# Replacements in a minibinder against a bacterial four-helix bundle protein

The target is a four-helix bundle protein from bacteria.

Target sequence: MGKIKSYEDLFVFQKADDLAVRIYEVTTAFPKHELYGLVSQMRRAAVSVPSNIVEGFTSHTRKEYVHFLRIAWGSLAELEYQIKFSKRIGYLKEKKVIDELVERTTEIGKMLNGLISKLKTSN

Starting binder sequence: RSRTEEKARAAVREARENGGSKEAFEQAASEINRLLEESDDDELIEFILIDMAAFVSWLAEEASR

Here is the predicted structure of the unmutated complex.
């Protein structure tokens, strides 16, 4: 039974899951009045990435997998914007943290694009 | 885990442990692609192998800089 545990073995999932945890950690330092504003929006986008990877993987078809991977990619793009926006308005201040988060979103984005490409052309 | 999946994982692990050169990652990608062509495993195993191939291809690009 390849089953639900098999998605945990995906490298793209592991990286997306780790990023989501990191966003929860980083956003604890945001102003409390943002808890139901930007913090909530960023955490939703962050969790949406691995969630859509899981849903696509367990669909058992290439077509549905690609569909959900594209949704995951869209959520990642939204999160990347929110990270840059958070820097611009001063909620993310430490360059090392900002560079880390940007690097992680770039890596996951390239993995998602590579995965989508292989699923569409390697039939 | 299937035998095909274990072979693919071993290829990735070996490439990373042996210094992680572009050539090592490309060899791992070639092995995974060969396993995909020869395997009659179910779709989930194929998805896992495709993920590994995409990952090592990215690592090969990183190593080439």
């Amino acid at each position: 039974m390849g089953k639900i545990k098999s998605y945990e073995d995906l490298f793209v999932f592991q990286k997306a899951d780790d990023l989501a945890v990191r966003i929860y950690e980083v956003t604890t330092a945001f102003p409390k009045h943002e808890l139901y504003g930007l913090v909530s929006q960023m955490r939703r986008a962050a969790v949406s990435v691995p969630s859509n990877i899981v849903e696509g993987f367990t669909s058992h078809t290439r077509k549905e997998y690609v569909h959900f991977l594209r949704i995951a990619w869209g959520s990642l793009a939204e999160l990347e914007y929110q990270i840059k926006f958070s820097k611009r308005i001063g909620y993310l201040k430490e360059k090392k943290v900002i560079d880390e988060l940007v690097e992680r979103t770039t890596e996951i984005g390239k993995m998602l694009n590579g995965l989508i490409s292989k699923l569409k052309t390697s039939n | 885990r299937s035998r095909t999946e274990e072979k693919a994982r071993a290829a990735v692990r070996e490439a990373r442990e042996n210094g992680g050169s572009k050539e090592a990652f490309e060899q791992a990608a070639s092995e995974i692609n060969r396993l995909l062509e020869e395997s009659d495993d179910d779709e989930l195993i194929e998805f896992i192998l495709i993920d590994m191939a995409a990952f090592v291809s990215w690592l090969a690009e990183e190593a080439s800089r």

Every structure and binding outcome here is computed rather than measured.

## Trial 1: L44T + I50M

It would seem that L44T + I50M leaves predicted affinity higher than the starting design's. Both positions sit on the binder's third helix. Leu44 lay against the target's Phe57 and His60; the smaller, polar Thr44 keeps Phe57 and hydrogen-bonds to His60. Met50 gives up Ile50's contact with target Leu115 but retains Lys118 and Leu119. The new hydrogen bond or methionine's flexibility could be responsible. Both replacements carry forward, making this the current lead.

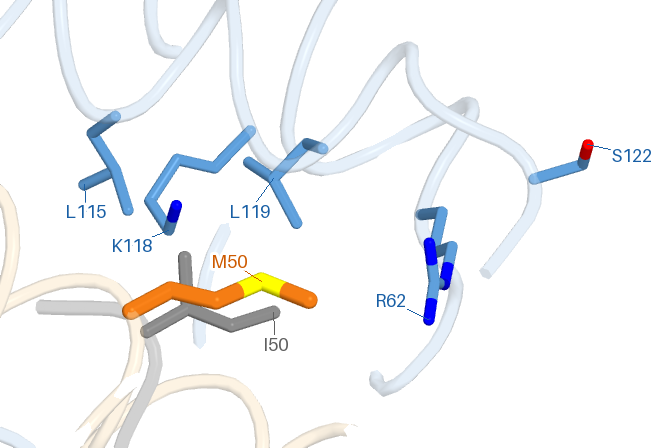
I50M beside target Leu115, Lys118 and Leu119, with the old side chain gray, the new one orange and target residues blue. Here and below, any dashes link polar atoms that lie close in one sampled model; only those that persist from model to model count as bonds in the text.

## Trial 2: E5Y + W58Y

With E5Y + W58Y, predicted affinity rises. On the binder's first helix, Tyr5 removes a negative charge near the target's Asp9, probably easing repulsion. On the third helix, Tyr58 loses tryptophan's hydrogen bond to target Glu107, but still rests against Glu107 and Lys110 and now reaches Met111. Binder Glu62 gains a salt bridge to Lys110, while binder Arg1 and Arg9 lose theirs to Asp9. Both replacements join the current lead.

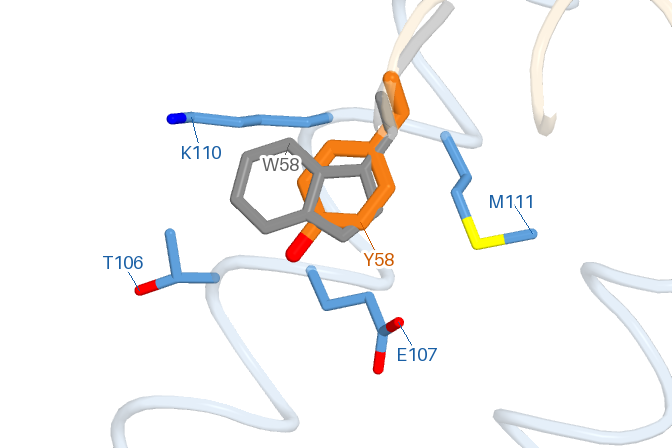
W58Y with target Glu107, Lys110 and Met111.

## Trial 3: V12F + D51M

The V12F + D51M variant loses much of its predicted affinity, and cannot be placed reliably on the target. In the current lead, binder Val12 touches target Phe11, while Asp51 nestles against target Leu10 and Phe11 and hydrogen-bonds to the backbone of target Phe11 and Val12. Methionine cannot reproduce a carboxylate's hydrogen bonds, and the bulky Phe12 may add crowding. Neither replacement is kept.

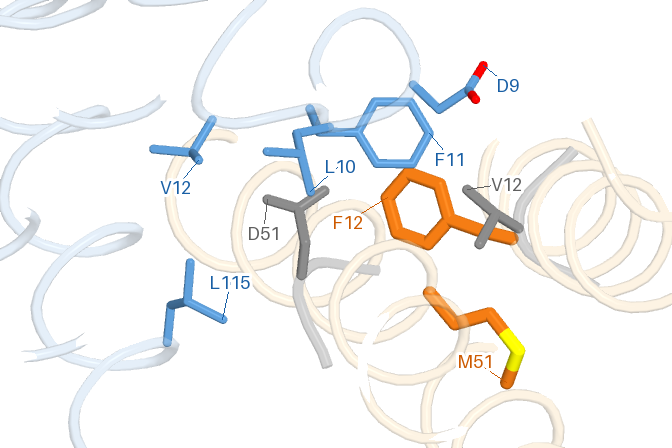
D51M and V12F laid onto the earlier design's pose, near target Leu10, Phe11 and Val12.

## Trial 4: S2W + M52K

The S2W + M52K variant's modelled grip is far looser than the current lead's. Binder Ser2, in a loop, had no consistent partner, whereas Trp2 meets target Ile4. Like Met52, Lys52 touches target Phe11, and it adds a hydrogen bond to the backbone of target Asp9. Binder Ala54, however, loses target Leu115. The cost of partly burying a charge may outweigh the new contacts. The pair is dropped.

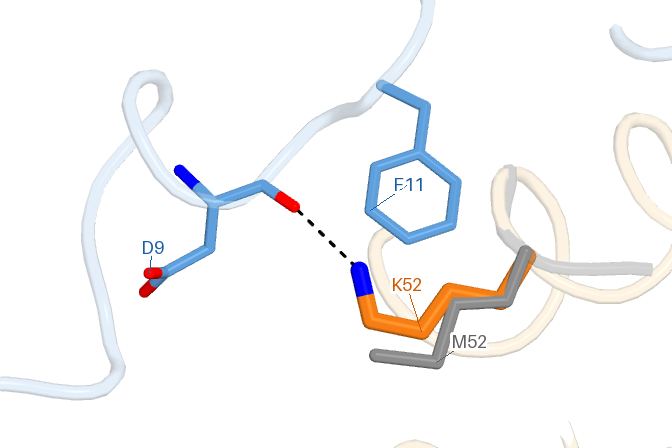
M52K with target Asp9 and Phe11.

## Trial 5: F47H + A54D

F47H + A54D is predicted to impair binding severely, leaving no trustworthy model of the complex. Binder Phe47 had covered target Phe57, His60, Thr61, Arg62, Tyr65 and Leu119, a broad surface for the smaller, more polar histidine to take over. Binder Ala54 sat against target Gly114 and Leu115, where aspartate would plausibly force a charge into a tight, nonpolar space. The current lead stands.

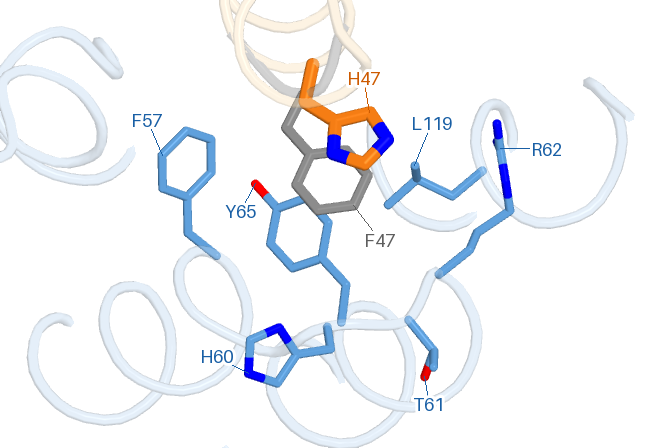
F47H with target Phe57, His60, Arg62 and Tyr65.

## Trial 6: I45T + F55I

It would seem that I45T + F55I leaves computed affinity much lower. On the binder's third helix, Thr45 gives up Ile45's contact with target Lys5. Phe55 spanned target Phe11, Lys15 and Met111, but the shorter, branched Ile55 misses Lys15. The salt bridge from binder Glu62 to target Lys110 also disappears. Reduced nonpolar coverage at either position could explain the decline, and both replacements are discarded.

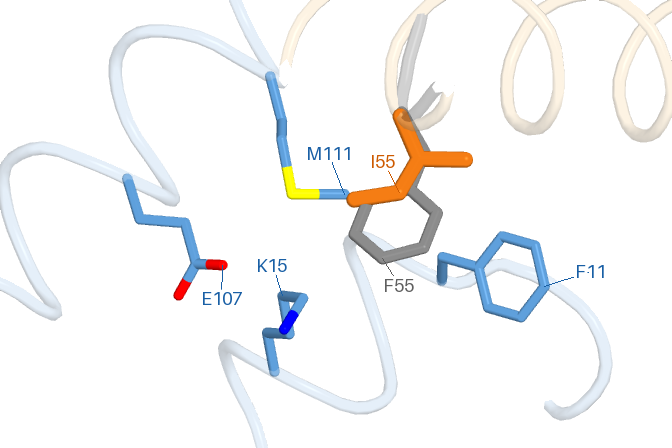
F55I with target Phe11, Lys15 and Met111.

## Trial 7: V12A + Y58N

With V12A + Y58N, predicted affinity falls sharply. Binder Ala12 no longer reaches target Phe11 as valine did, and Asn58 only grazes target Glu107, Lys110 and Met111, which tyrosine covered. Binder Glu62 trades its salt bridge to Lys110 for an unfavorable approach to Glu107. Both smaller side chains probably leave useful surface uncovered, so the current lead is unchanged.

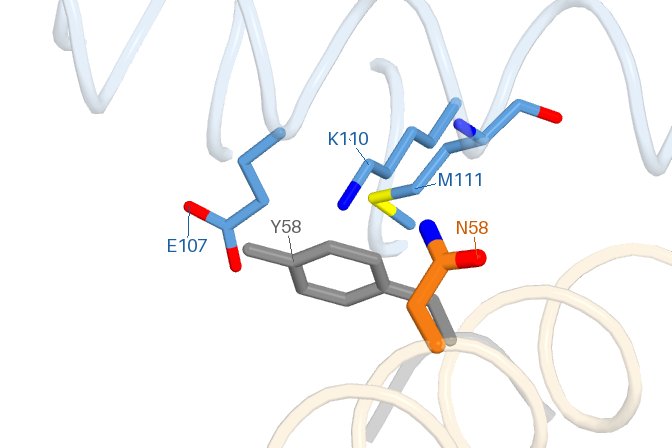
Y58N with target Glu107, Lys110 and Met111.

## Trial 8: I45D + F55W

The I45D + F55W variant loses a great deal of modelled affinity. Binder Asp45 merely brushes target Lys5, forming no salt bridge to make up for isoleucine's packing. Trp55 retains phenylalanine's partners, target Phe11, Lys15 and Met111, so lost contacts at position 55 cannot explain this result. The larger ring may fit poorly, or losing Ile45 may be costly, as it may have been in trial 6. Neither replacement stays.

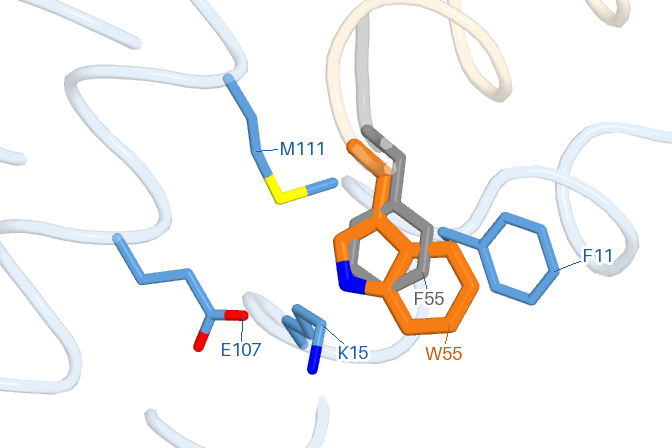
F55W with target Phe11, Lys15 and Met111.

## Trial 9: N33F + F47L

The N33F + F47L variant's predicted hold on the target is much weaker. On the binder's second helix, Phe33 exchanges asparagine's hydrogen bond to target Lys118 for simple packing. Leu47 keeps only target Phe57 and Tyr65 from Phe47's broad footprint, apparently too little to fill that site. Target Arg62 gains a salt bridge from binder Glu43 and a contact from Met50, without rescuing the variant. The current lead remains.

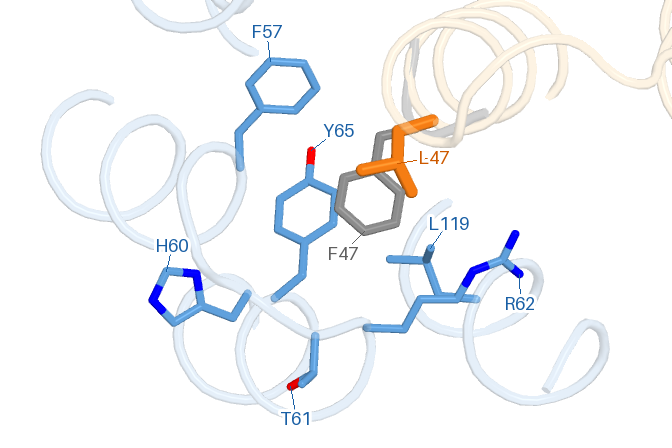
F47L with target Phe57, His60, Arg62 and Tyr65.

## Trial 10: R9L + F47R

R9L + F47R is predicted to improve binding. Binder Arg9 had no regular partner in the current lead, and Leu9 only skims target Phe11. Arg47 preserves phenylalanine's contacts with target Phe57 and Tyr65 and adds hydrogen bonds to the backbone of target Phe57, Ser59 and Thr61. Binder Glu46 loses a salt bridge to target Arg62.

Unlike histidine or leucine, arginine combines a long chain with several hydrogen-bond donors at its tip, well suited to backbone carbonyls around a loop. This is the likelier source of the gain, though it is not tested alone. Both replacements enter the current lead.

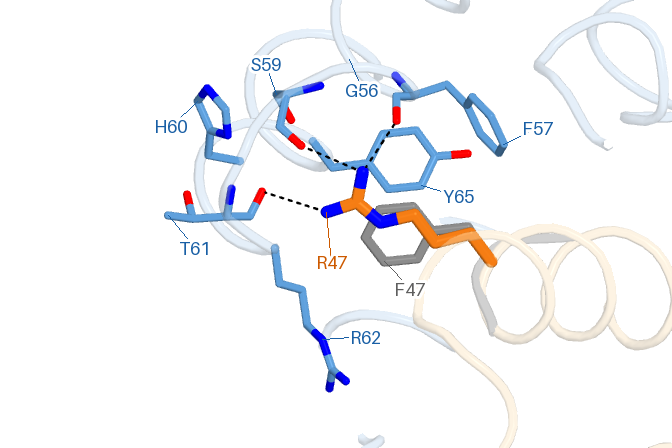
F47R with target Phe57, Ser59, Thr61 and Tyr65.

## Trial 11: Y5F + I48H

It would seem that Y5F + I48H leaves expected affinity lower. Without its hydroxyl, binder residue 5 shifts from target Lys5 to Asp9. Ile48 touched target Lys5, Asp9 and Phe57; His48 gives up Lys5, adds target Ser6 and Leu10, and hydrogen-bonds to the Ser6 backbone. Binder Ile45 also loses Lys5, and Glu62 its salt bridge to target Lys110. These losses may outweigh the additions, and the pair is set aside.

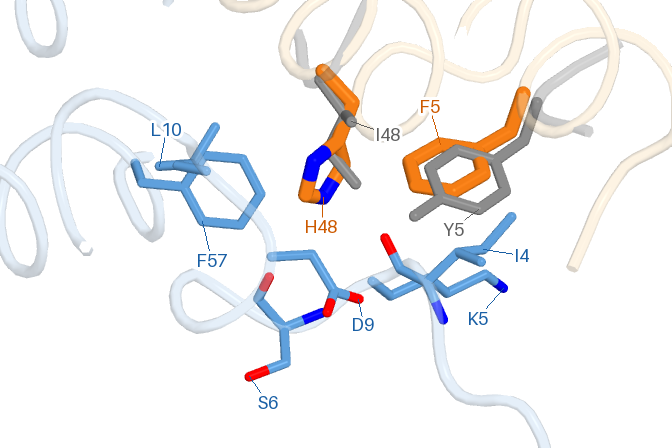
I48H and Y5F with target Lys5, Ser6, Asp9 and Phe57.

## Trial 12: E43Q + M52L

With E43Q + M52L, computed affinity drops steeply. Binder Gln43, like the glutamate before it, stays at the fringe near target His60, and Leu52 touches target Phe11 as methionine did. These local contacts do not explain so large a decline. Elsewhere, binder Tyr5, Val12 and Met50 lose target Lys5, Phe11 and Lys118, respectively, suggesting that the binder sits differently. The current lead is retained.

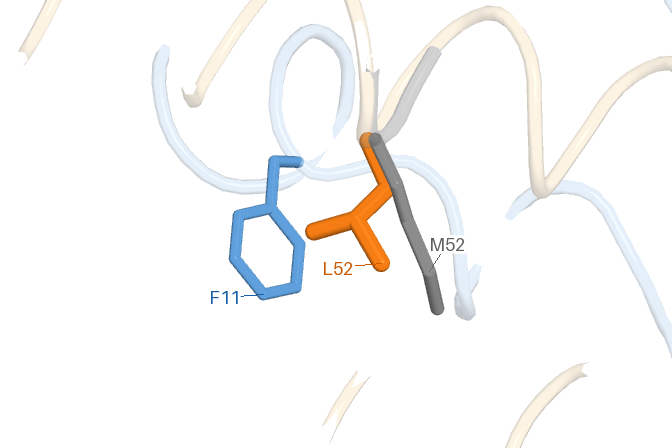
M52L with target Phe11.

## Trial 13: E43D + R47A

The E43D + R47A variant gives up a large part of its predicted affinity. Binder Asp43 loses only a faint contact with target His60. Ala47 still touches target Phe57, but forfeits Tyr65 and all of arginine's backbone hydrogen bonds. That is probably the greater loss, consistent with position 47 needing a side chain with reach. Neither replacement carries forward.

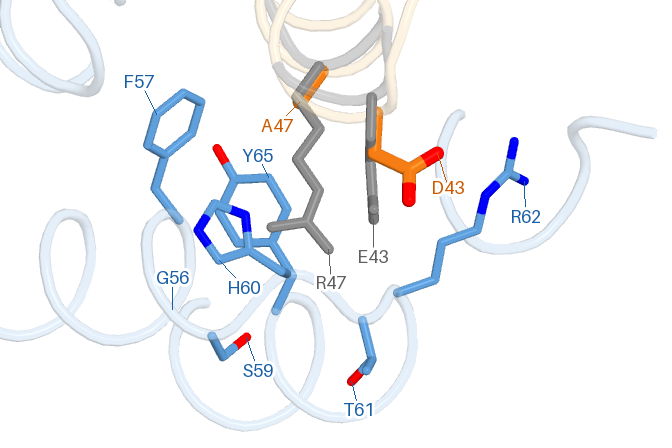
R47A and E43D with target Phe57, Ser59, His60, Thr61 and Tyr65.

## Trial 14: M50N + E62Q

The M50N + E62Q variant's modelled grip is looser than before. Binder Asn50 still meets target Lys118 and Leu119, though a polar amide is a less natural partner for their hydrocarbon surfaces than methionine. On the same helix, neutral Gln62 cannot maintain glutamate's salt bridge and scarcely reaches target Lys110. Either change could account for the decline. The current lead keeps Met50 and Glu62.

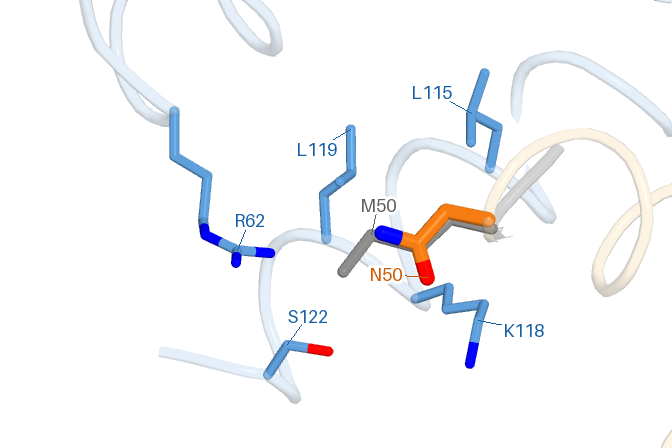
M50N with target Leu115, Lys118 and Leu119.

## Trial 15: I48Y + F55H

I48Y + F55H is expected to weaken binding greatly. Binder Tyr48 behaves like the earlier histidine, hydrogen-bonding to the backbone of target Ser6 and gaining Leu10 while losing Lys5. His55 keeps target Phe11 and Met111 but misses Lys15. Binder Tyr5 and Thr44 also lose Lys5, and binder Val12 loses Phe11. A ring at 48 may unsettle its neighbors, while histidine may be too polar at 55. Both are discarded.

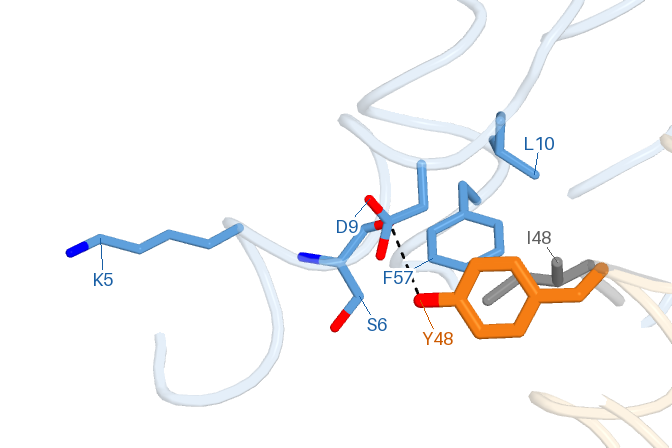
I48Y with target Lys5, Ser6, Asp9, Leu10 and Phe57.

## Trial 16: M50I + F55M

It would seem that M50I + F55M leaves predicted affinity far lower. Restoring binder Ile50 recovers the contact with target Leu115 alongside Lys118 and Leu119. Met55 retains target Phe11 and Met111 but loses Lys15, and binder Val12 loses Phe11. Taken with the isoleucine, tryptophan and histidine variants, this suggests that phenylalanine's particular size and flat, nonpolar shape suit position 55, although each came with a second replacement. The current lead stands.

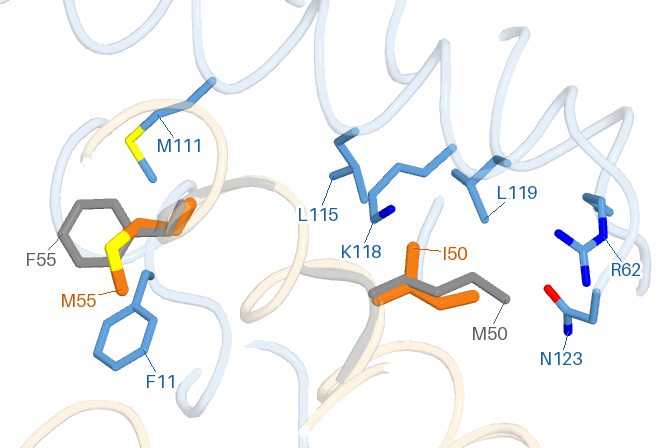
M50I and F55M with target Phe11, Met111, Leu115, Lys118 and Leu119.

## The resulting design

The best design overall comes from trial 10 and carries E5Y + R9L + L44T + F47R + I50M + W58Y. Its predicted binding is far better than the starting design's, and its interface is modelled with confidence.

Final binder sequence: RSRTYEKALAAVREARENGGSKEAFEQAASEINRLLEESDDDETIERILMDMAAFVSYLAEEASR

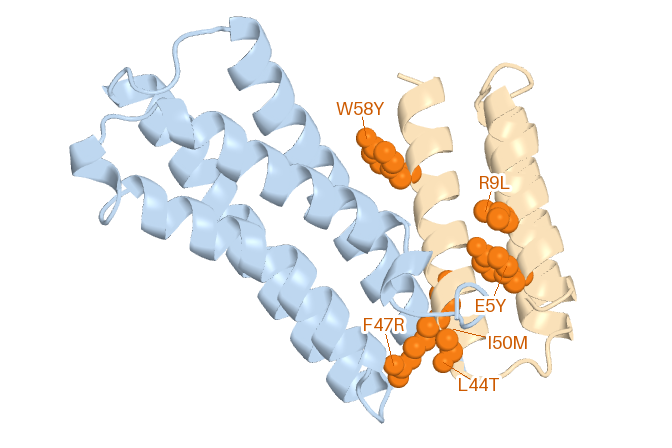
The whole final complex, with the target pale blue, the binder pale orange and side chains that differ from the start as orange spheres.

## What this target wants from a binder

The predictions favor an interface carried by the binder's third helix, though paired replacements make each individual preference an inference. Near one end, Arg47 bonds to the target backbone at Phe57, Ser59 and Thr61, while Thr44, Ile45 and Ile48 cover target Lys5. In the middle, Asp51 supplies backbone hydrogen bonds, and binder Val12, Met52 and Phe55 gather around target Phe11. A small Ala54 suits target Gly114 and Leu115, and a flexible, nonpolar Met50 suits Lys118 and Leu119, with binder Asn33 hydrogen-bonding to Lys118. Farther along, aromatic Tyr58 covers target Glu107, Lys110 and Met111, and acidic Glu62 pairs with Lys110.

The models disfavor an acid at binder position 5, charges at 52 or 54, polar side chains at 45, rings at 48, short side chains at 47 or 58, and exchanging Asp51 or Phe55. An added hydrogen bond is no guarantee of improvement: it appears to help most when the surrounding packing survives.